# Shaping an antibody against prephenate dehydratase

The target, prephenate dehydratase from Lactobacillaceae: MQIHTLGPKTTDSYNAYQYACQHLEGVRKYDVSLHPSFQDIYAKLDQYHGDLFLVPVAYRNSDGTNWTDNNLIFGQQLSIVNCFHLPLRTMVLVQNKNCQNGRSIIHPSTIGILNNCLPTIDTQKIKFVTSKPLALSTFLEQHFQFGIFSYGDFEPHDTDQYQILTRLNPHMIWCLYQIK

The starting antibody Fv: VH: EVKLHQSGAELVNPGASVKISCKAPGYTSLLNVFEWVKQRPGHGLEWIGEIMTILEKINYNEKFKDKATFTADTSSNTAYMQLSSLTSDDSAVYYCAKENIKYWGQGTTVTVSS VL: DIELTQSPSSMYASLGERVTITCKASQDIIDFLNWFQQKPGKSPKTLIYHADKLMDGVPSRFSGSGSGQDYSLIISSLEFEDMGIYYCLQLKKKISTFGGGTKLELK

Structure prediction before any mutation:
């Protein structure tokens, strides 16, 4: 019996899984399976009968499909067995001062934050990745002016090269499904 | 706080069966779980297994797979454990537990006559 | 199965003393450990869950600490009502296992 969610272990999804194991009855009985994206899980639901699936309700795919769309599309395959709320780790919007190319690297679920803080951003220069940890590693290794990721993962790299433009400590609603 | 009420003490003959109940307050999620524990002096405590009543999943400790049978009544939120083919080794106090074994029933003493 | 080694198996302590009971797991249990107390003829009473979280209504003189394979239950100042048997239990794997117990007696 497995519980499926987004990896790696540095994601808010893994933190939510750990919280569920500690505080929700029955969750600790399921072995965690970490995936590179939520799309990977949704695409393979027919292989996971009887397993659990943990997903944030703010989930958004790069094509704009969100949690609500998927809840309706996969309604015959998924039953909600619990929901809970949990703070996300502090999120930061970061600017690289040594880069002026207008490019951004984010998970699609954070696009609202980017647009709100930088309303003149060139949306054609936004690269989407499947997790915030991947956004950070890509931001550090390639040439991007802006990125959104967890401050705790960024903190060792916080230098004069970078400027934190905003900090957020949002709560997230987590949906726990049984896969029929 | 979860208050668990177990059925009363049982005095039974060897080879017989006994059925112990454990009633809990209503559940708050579909992951409703009852866990069962055996306590016998000199043998410590042993986890017998669990039943997920709404999801209808049962996991037994292999040691007890041929001894214990779990059932439940979801409408009354009551779990049952039947112990079969009783021997003196089955004389013990049996507990139910809930919420990741945070809350314990009062225990049910089973005595198998010699 | 994960084995839990509880130490000591019994001990004597005076009122007001600091008491430490240890529980060692055969593998990393990632803080999935409860401590409970049992008095003669009574059902178990959970004191600590998830290694260091105090149950509601349990006196603040009780605390849990540790991580990985090594965990402790601490009574900061022993009271007469604290006598009884203390157990650890692990909940990491599907099969939960229990320590052998620590009998705490007044000196």
């Amino acid at each position: 019996m497995q519980i499926h969610t987004l990896g790696p272990k540095t994601t808010d999804s893994y933190n939510a899984y750990q919280y569920a194991c500690q505080h929700l009855e029955g969750v600790r009985k399921y072995d965690v399976s970490l995936h590179p994206s939520f799309q990977d899980i949704y695409a393979k639901l027919d292989q996971y009968h009887g397993d659990l699936f943990l997903v944030p309700v703010a989930y958004r795919n790069s094509d704009g499909t969100n949690w609500t769309d998927n809840n309706l599309i996969f309604g015959q395959q998924l039953s909600i067995v619990n929901c809970f709320h949990l703070p996300l780790r502090t999120m930061v919007l970061v600017q690289n001062k040594n880069c002026q190319n207008g490019r951004s690297i984010i998970h699609p679920s954070t696009i609202g934050i980017l647009n709100n803080c930088l309303p003149t951003i060139d949306t054609q220069k936004i690269k989407f990745v499947t997790s915030k940890p991947l956004a950070l590693s890509t931001f550090l290794e390639q040439h991007f002016q802006f990125g959104i990721f967890s401050y705790g993962d960024f903190e060792p790299h916080d230098t004069d090269q970078y400027q934190i433009l905003t900090r957020l400590n949002p709560h997230m609603i987590w949906c726990l499904y049984q896969i029929k | 706080e979860v208050k668990l009420h177990q059925s009363g003490a049982e005095l039974v003959n060897p080879g017989a069966s006994v059925k112990i109940s454990c009633k809990a307050p209503g559940y708050t999620s579909l992951l409703n779980v009852f866990e069962w524990v055996k306590q016998r002096p000199g043998h410590g405590l042993e986890w017998i297994g669990e039943i997920m009543t709404i999801l209808e999943k049962i996991n037994y400790n292999e040691k007890f797979k041929d001894k214990a049978t779990f059932t439940a009544d979801t409408s009354s939120n009551t779990a049952y454990m039947q112990l079969s083919s009783l021997t003196s080794d089955d004389s013990a106090v049996y507990y139910c537990a809930k919420e990741n074994i945070k809350y314990w029933g009062q225990g049910t003493t089973v005595t198998v006559s010699s | 199965d994960i084995e839990l080694t509880q130490s000591p198996s019994s001990m004597y302590a005076s009122l007001g003393e600091r008491v430490t009971i240890t529980c060692k797991a055969s593998q990393d249990i990632i803080d999935f450990l409860n401590w409970f107390q049992q008095k003669p003829g009574k059902s178990p009473k959970t004191l600590i869950y998830h290694a260091d979280k105090l149950m509601d209504g349990v006196p603040s003189r009780f605390s849990g600490s540790g991580s990985g394979q090594d965990y402790s239950l601490i009574i900061s100042s022993l009271e007469f009502e604290d006598m009884g048997i203390y157990y650890c239990l692990q909940l990491k794997k599907k099969i939960s296992t229990f320590g052998g117990g620590t009998k705490l007696e007044l000196k």

The site centres on the target's Glu25, Arg28 and Lys29, a charged stretch of loop and helix, with Val81 and Asn82 on a nearby strand. Antibody residues are marked HC (heavy chain) or LC (light chain) and numbered sequentially along each chain; unmarked residues belong to the target. Every structure and binding outcome here is computed, and none is measured. Each step is compared with the baseline, the best design so far.

## Lys29 and the edges of the site

Take HC Glu35 to Asp and HC Met52 to Asp. The glutamate forms salt bridges with Arg28 and Lys29, and the methionine rests against Lys29. Is it true that these edits would leave predicted binding unaffected? No, it would drop sharply, and no reliable complex emerges. Aspartate suits these basic partners in charge but may be too short to reach them. The starting design remains the baseline.

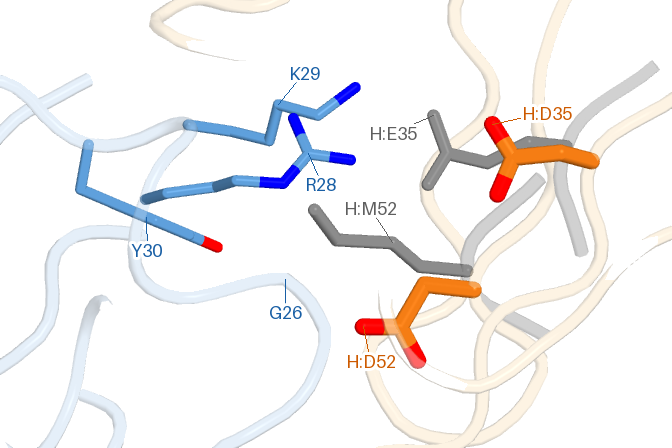
HC Glu35 to Asp and HC Met52 to Asp near Arg28 and Lys29, with old side chains gray, new ones orange and target residues blue. Dashes in these pictures mark polar contacts in a single prediction; the text counts only contacts that most of the models share.

Next come HC Lys57 to Phe and LC Lys93 to Tyr. The first lysine grazes Met1, Tyr30, Gly50 and Gln178; the second brushes Arg28. Should we expect a boost in modelled binding? No, expect a decline. The phenylalanine settles against Met1 and HC Asn100 gains packing on Arg28, but the tyrosine only skims Lys29. Contacts elsewhere with Asn82, Lys29 and His23 disappear, perhaps outweighing those gains.

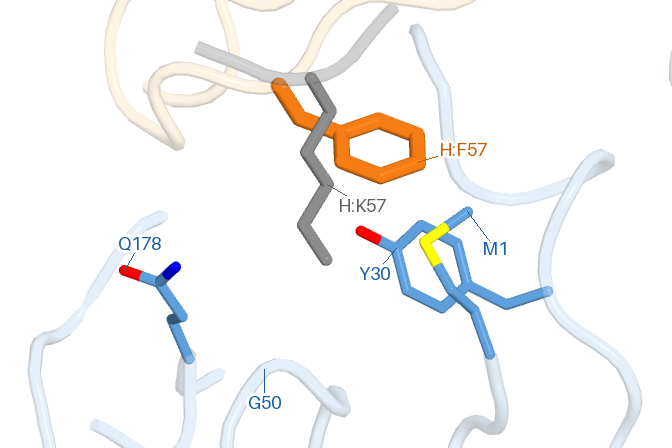
HC Lys57 to Phe beside Met1, Tyr30, Gly50 and Gln178.

So if we introduce HC Leu31 to Tyr, where leucine lies against Val81, and HC Lys57 to Ser at that lightly touching edge, does predicted binding go down? Yes, it drops steeply, with no dependable pose. Tyrosine may fit the leucine's niche poorly, though the serine could also contribute.

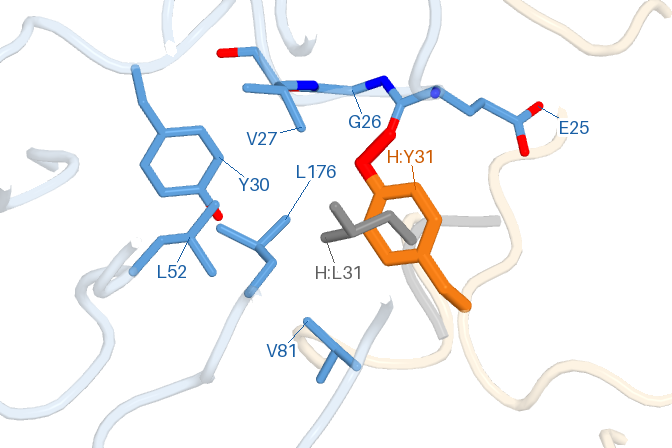
HC Leu31 to Tyr among Glu25, Val27, Tyr30 and Val81.

## Arg28 and Glu25

Consider LC His50 to Tyr and LC Leu91 to Trp. The histidine touches and hydrogen-bonds to Gln22, while the leucine lies against Arg28 and bonds to it through its own backbone. Does this pair confer improved recognition? No, predicted recognition is far worse, and the antibody finds no convincing placement. Tryptophan could crowd Arg28, and tyrosine could disturb the bond to Gln22.

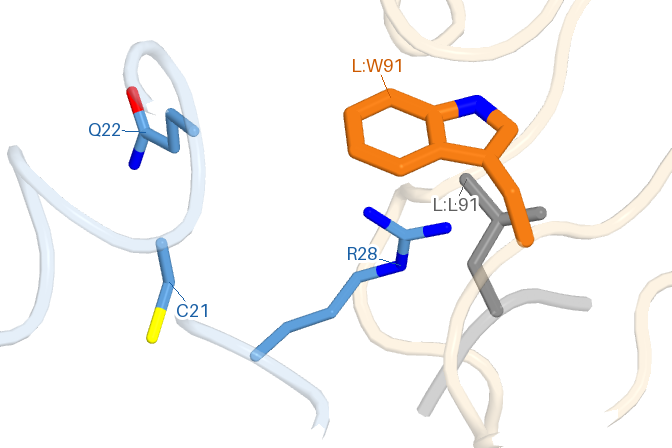
LC Leu91 to Trp beside Cys21, Gln22 and Arg28.

Now try HC Glu99 to Lys and LC Lys53 to Leu. The glutamate touches Glu25 and makes a backbone hydrogen bond to it, bringing two negative charges close; the lysine contacts His23. How is modelled binding affected? Negatively, by a wide margin, with no trustworthy pose. Reversing the charge looks attractive, but a long side chain may fit badly here, or the contact with His23 may matter.

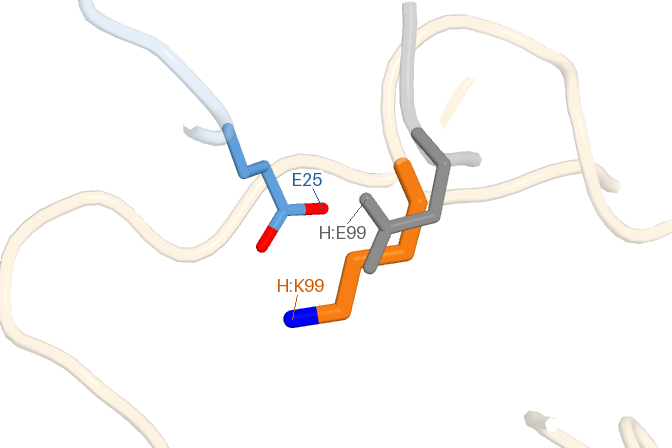
HC Glu99 to Lys beside Glu25.

Take HC Val33 to Thr with LC Leu91 to Phe. The valine meets Glu25 through packing and a backbone hydrogen bond, much as the leucine meets Arg28. Is it true that predicted binding would be unaffected? No, it would fall a long way, leaving the pose uncertain. Threonine is nearly valine's shape but more polar. A second aromatic at LC 91 suggests crowding, although neither edit is tested alone.

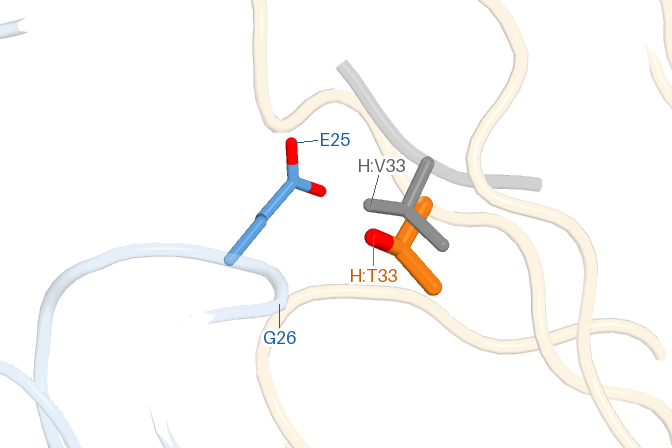
HC Val33 to Thr beside Glu25 and Gly26.

Then come HC Val33 to Arg, again beside Glu25, and HC Glu50 to Gln, where the glutamate touches Lys29 and forms a salt bridge with it. Should we expect a boost? No, the prediction is a large decline, without a credible complex. Glutamine cannot keep the salt bridge, and arginine may be a poor substitute for a compact, nonpolar side chain.

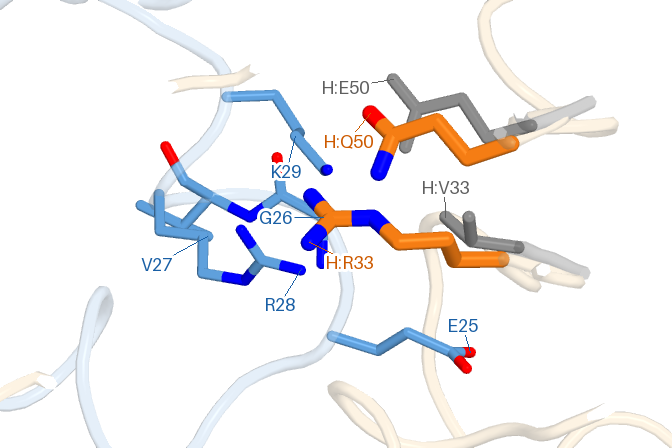
HC Val33 to Arg and HC Glu50 to Gln near Glu25, Arg28 and Lys29, with the variant laid onto the baseline pose.

## The Val81 strand

HC Ser29 contacts Asn82, and HC Leu31 contacts Val81. So if we introduce HC Ser29 to Thr and HC Leu31 to Val, does computed binding go down? Yes, heavily, and no clear pose survives. Both edits add branching next to the backbone, which may reshape the loop. With tyrosine also faring poorly, HC 31 may need leucine's particular shape.

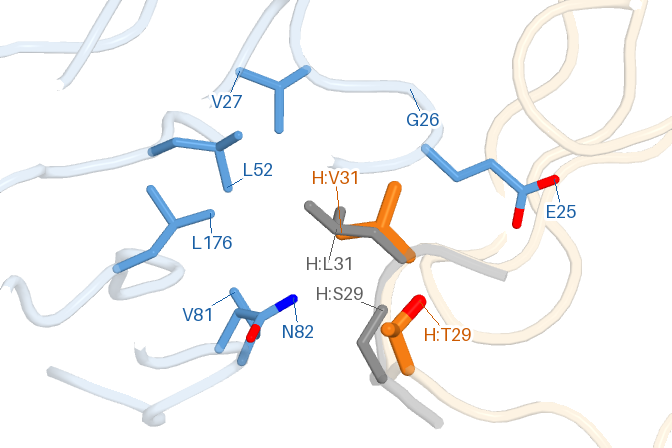
HC Ser29 to Thr and HC Leu31 to Val near Glu25, Val81 and Asn82.

Consider HC Leu30 to Glu with HC Leu31 to Tyr. Both leucines lean on Val81, and the first also shares a backbone-to-backbone hydrogen bond with it. Do these edits improve recognition? No, modelled recognition worsens greatly, with no reliable placement. Charge may sit badly beside a nonpolar valine, but the recurring tyrosine could be responsible by itself.

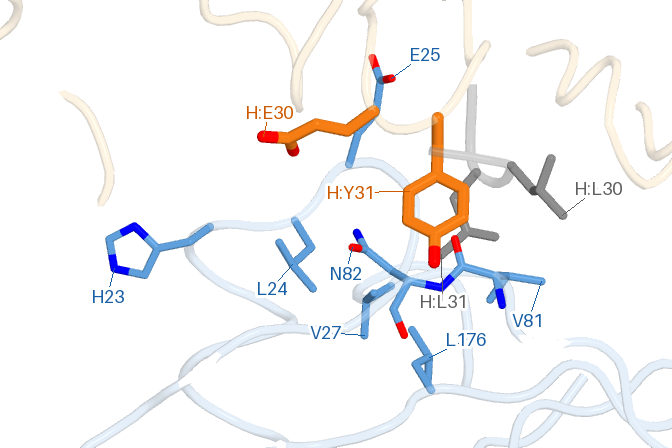
HC Leu30 to Glu and HC Leu31 to Tyr near Leu24, Val81 and Asn82, with the variant laid onto the baseline pose.

## The CDR3 loops and their neighbours

Now take HC Glu99 to Gly and HC Asn100 to Asp. The glutamate sits against the like-charged Glu25, and the asparagine hydrogen-bonds to Arg28. How is predicted binding affected? Positively, and this pair enters the baseline. Glycine keeps the backbone bond to Glu25. Aspartate forms a salt bridge with Arg28, bonds to the backbone of Gly26 and packs against Glu25 and Arg28.

Nearby, HC Ser29 and the backbone of HC Asn32 gain hydrogen bonds to Glu25, and HC Leu31 reaches Leu24. HC Ser29 leaves Asn82, and HC Leu30 leaves Val81. Relieved repulsion and the new salt bridge are both plausible causes, and this step cannot separate them.

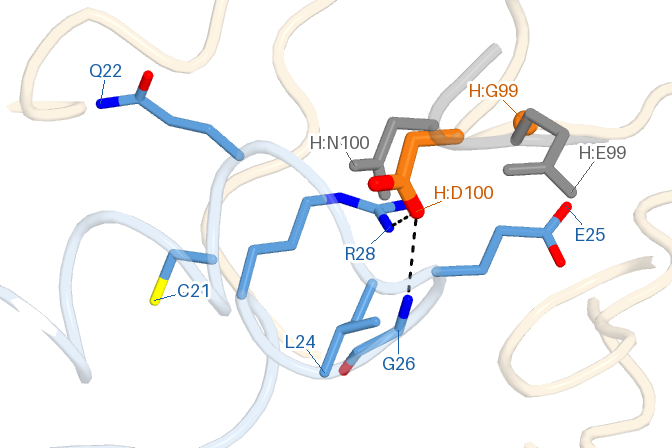
HC Glu99 to Gly and HC Asn100 to Asp near Glu25, Gly26 and Arg28.

Next are HC Leu30 to Pro and LC Leu91 to Gly. In the new baseline, the first leucine touches Asn82, and the second still lies against and bonds to Arg28. Is it true that predicted binding would be unaffected? No, it would rise, and both edits are carried forward. Proline rests on Leu24, while glycine keeps the backbone bond to Arg28. HC Glu50 gains packing on Lys29 and LC Lys94 on Met1, though LC Lys93 loses a backbone bond to Lys29. Proline may steady its loop, and glycine may give Arg28 room.

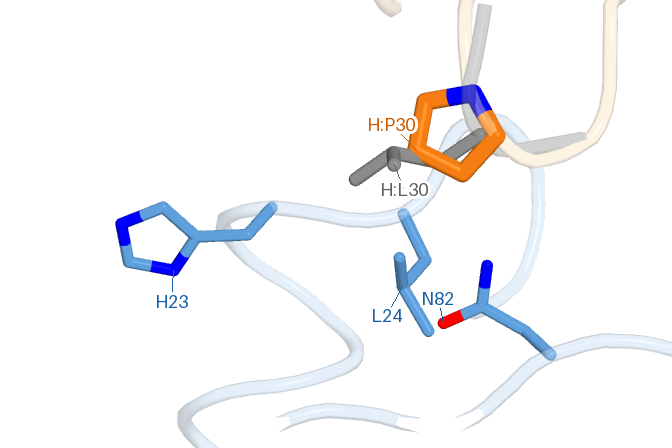
HC Leu30 to Pro beside His23, Leu24 and Asn82.

Try HC Leu55 to Tyr with LC Gly91 to Ile. The leucine packs against Tyr30, Val81 and Gln178, with a backbone hydrogen bond to Gln178; the glycine bonds to Arg28. Should we expect a boost? No, expect a steep fall in modelled binding. Isoleucine keeps the bond and adds packing on Arg28, but tyrosine touches only Gly50 and Gln178 and loses its backbone bond. HC CDR1 trades some contacts for others, and HC Ile54 leaves Val81. Added bulk at either position may displace the antibody.

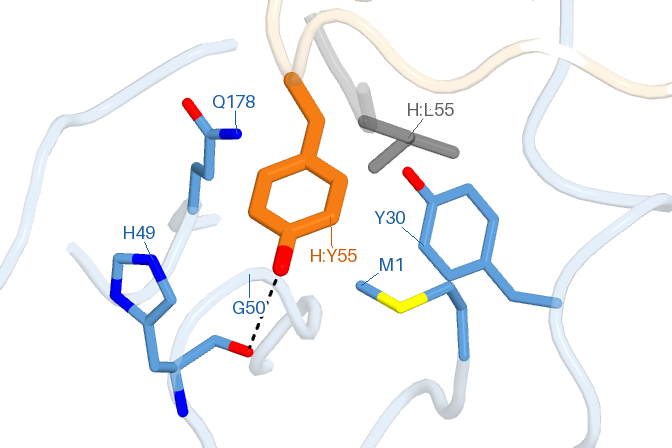
HC Leu55 to Tyr near Tyr30, Gly50 and Gln178, with the baseline antibody laid onto the new pose.

HC Leu31 now touches Leu24 and Val81, and HC Leu55 retains its contacts with Tyr30, Val81 and Gln178. So if we introduce HC Leu31 to His and HC Leu55 to Trp, does predicted binding go down? Yes, it drops sharply. Tryptophan keeps the leucine's contacts and adds Gly26, Val27 and Leu52, but histidine only grazes Glu25 and Val81. HC Ser29 and HC Asn32 lose their bonds to Glu25, and HC Pro30 leaves Leu24. The extra packing apparently cannot pay for a loosened HC CDR1.

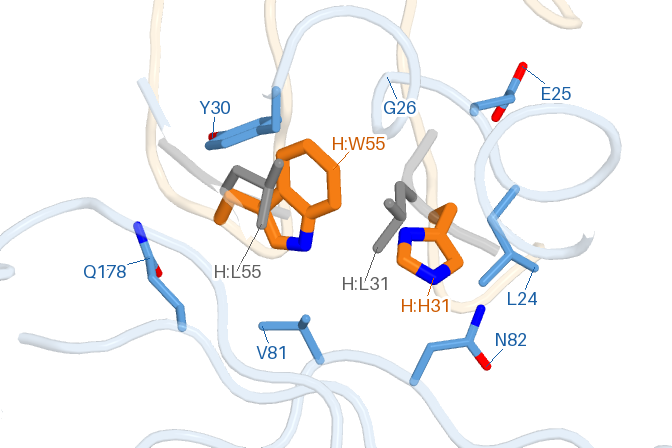
HC Leu31 to His and HC Leu55 to Trp among Leu24, Glu25, Tyr30, Val81 and Gln178.

Consider HC Gly99 to Arg and LC Ser96 to Ile. The glycine's backbone bonds to Glu25, and the serine hydrogen-bonds to Lys29. Does this pair confer improved recognition? No, predicted recognition is much worse, with no dependable pose. Isoleucine has no hydroxyl to offer Lys29, and arginine, like lysine earlier, may be too large for HC 99.

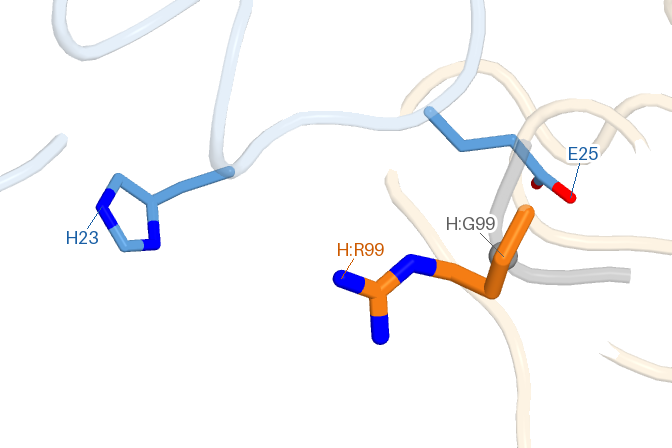
HC Gly99 to Arg beside His23 and Glu25.

## What the site asks of a binder

The best design carries HC Leu30 to Pro, HC Glu99 to Gly, HC Asn100 to Asp and LC Leu91 to Gly: VH: EVKLHQSGAELVNPGASVKISCKAPGYTSPLNVFEWVKQRPGHGLEWIGEIMTILEKINYNEKFKDKATFTADTSSNTAYMQLSSLTSDDSAVYYCAKGDIKYWGQGTTVTVSS VL: DIELTQSPSSMYASLGERVTITCKASQDIIDFLNWFQQKPGKSPKTLIYHADKLMDGVPSRFSGSGSGQDYSLIISSLEFEDMGIYYCLQGKKKISTFGGGTKLELK

It is predicted to bind far better than the starting design, with moderate confidence in the interface.

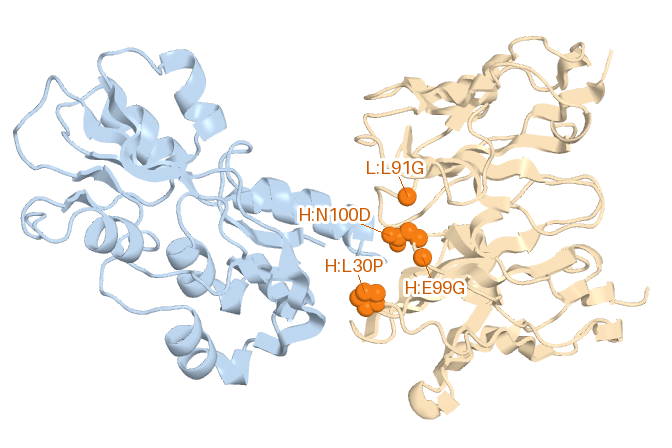
The final complex, with the target pale blue, the antibody pale orange and the changed side chains as orange spheres.

Since every step pairs two edits, preferences at single positions remain inferences. The predictions favor surrounding Glu25 with hydrogen bonds from HC Ser29 and the backbones of HC Asn32, HC Val33 and HC Gly99, plus a salt bridge from HC Lys98. They favor acids facing the basic residues, HC Asp100 for Arg28 and HC Glu50 for Lys29, with LC Ser96 also bonding to Lys29. LC Lys92 and LC Lys93 pair with Asp31. Around Leu24, Tyr30 and Val81, they favor the moderately sized nonpolar side chains of HC Pro30, HC Leu31 and HC Leu55.

The predictions argue against replacing HC Leu31 or HC Val33, weakening the acids that face Lys29, or placing aromatics at HC 55. Above all, they favor avoiding bulk at HC 99 and LC 91, where glycine makes the backbone bond with no side chain in the way.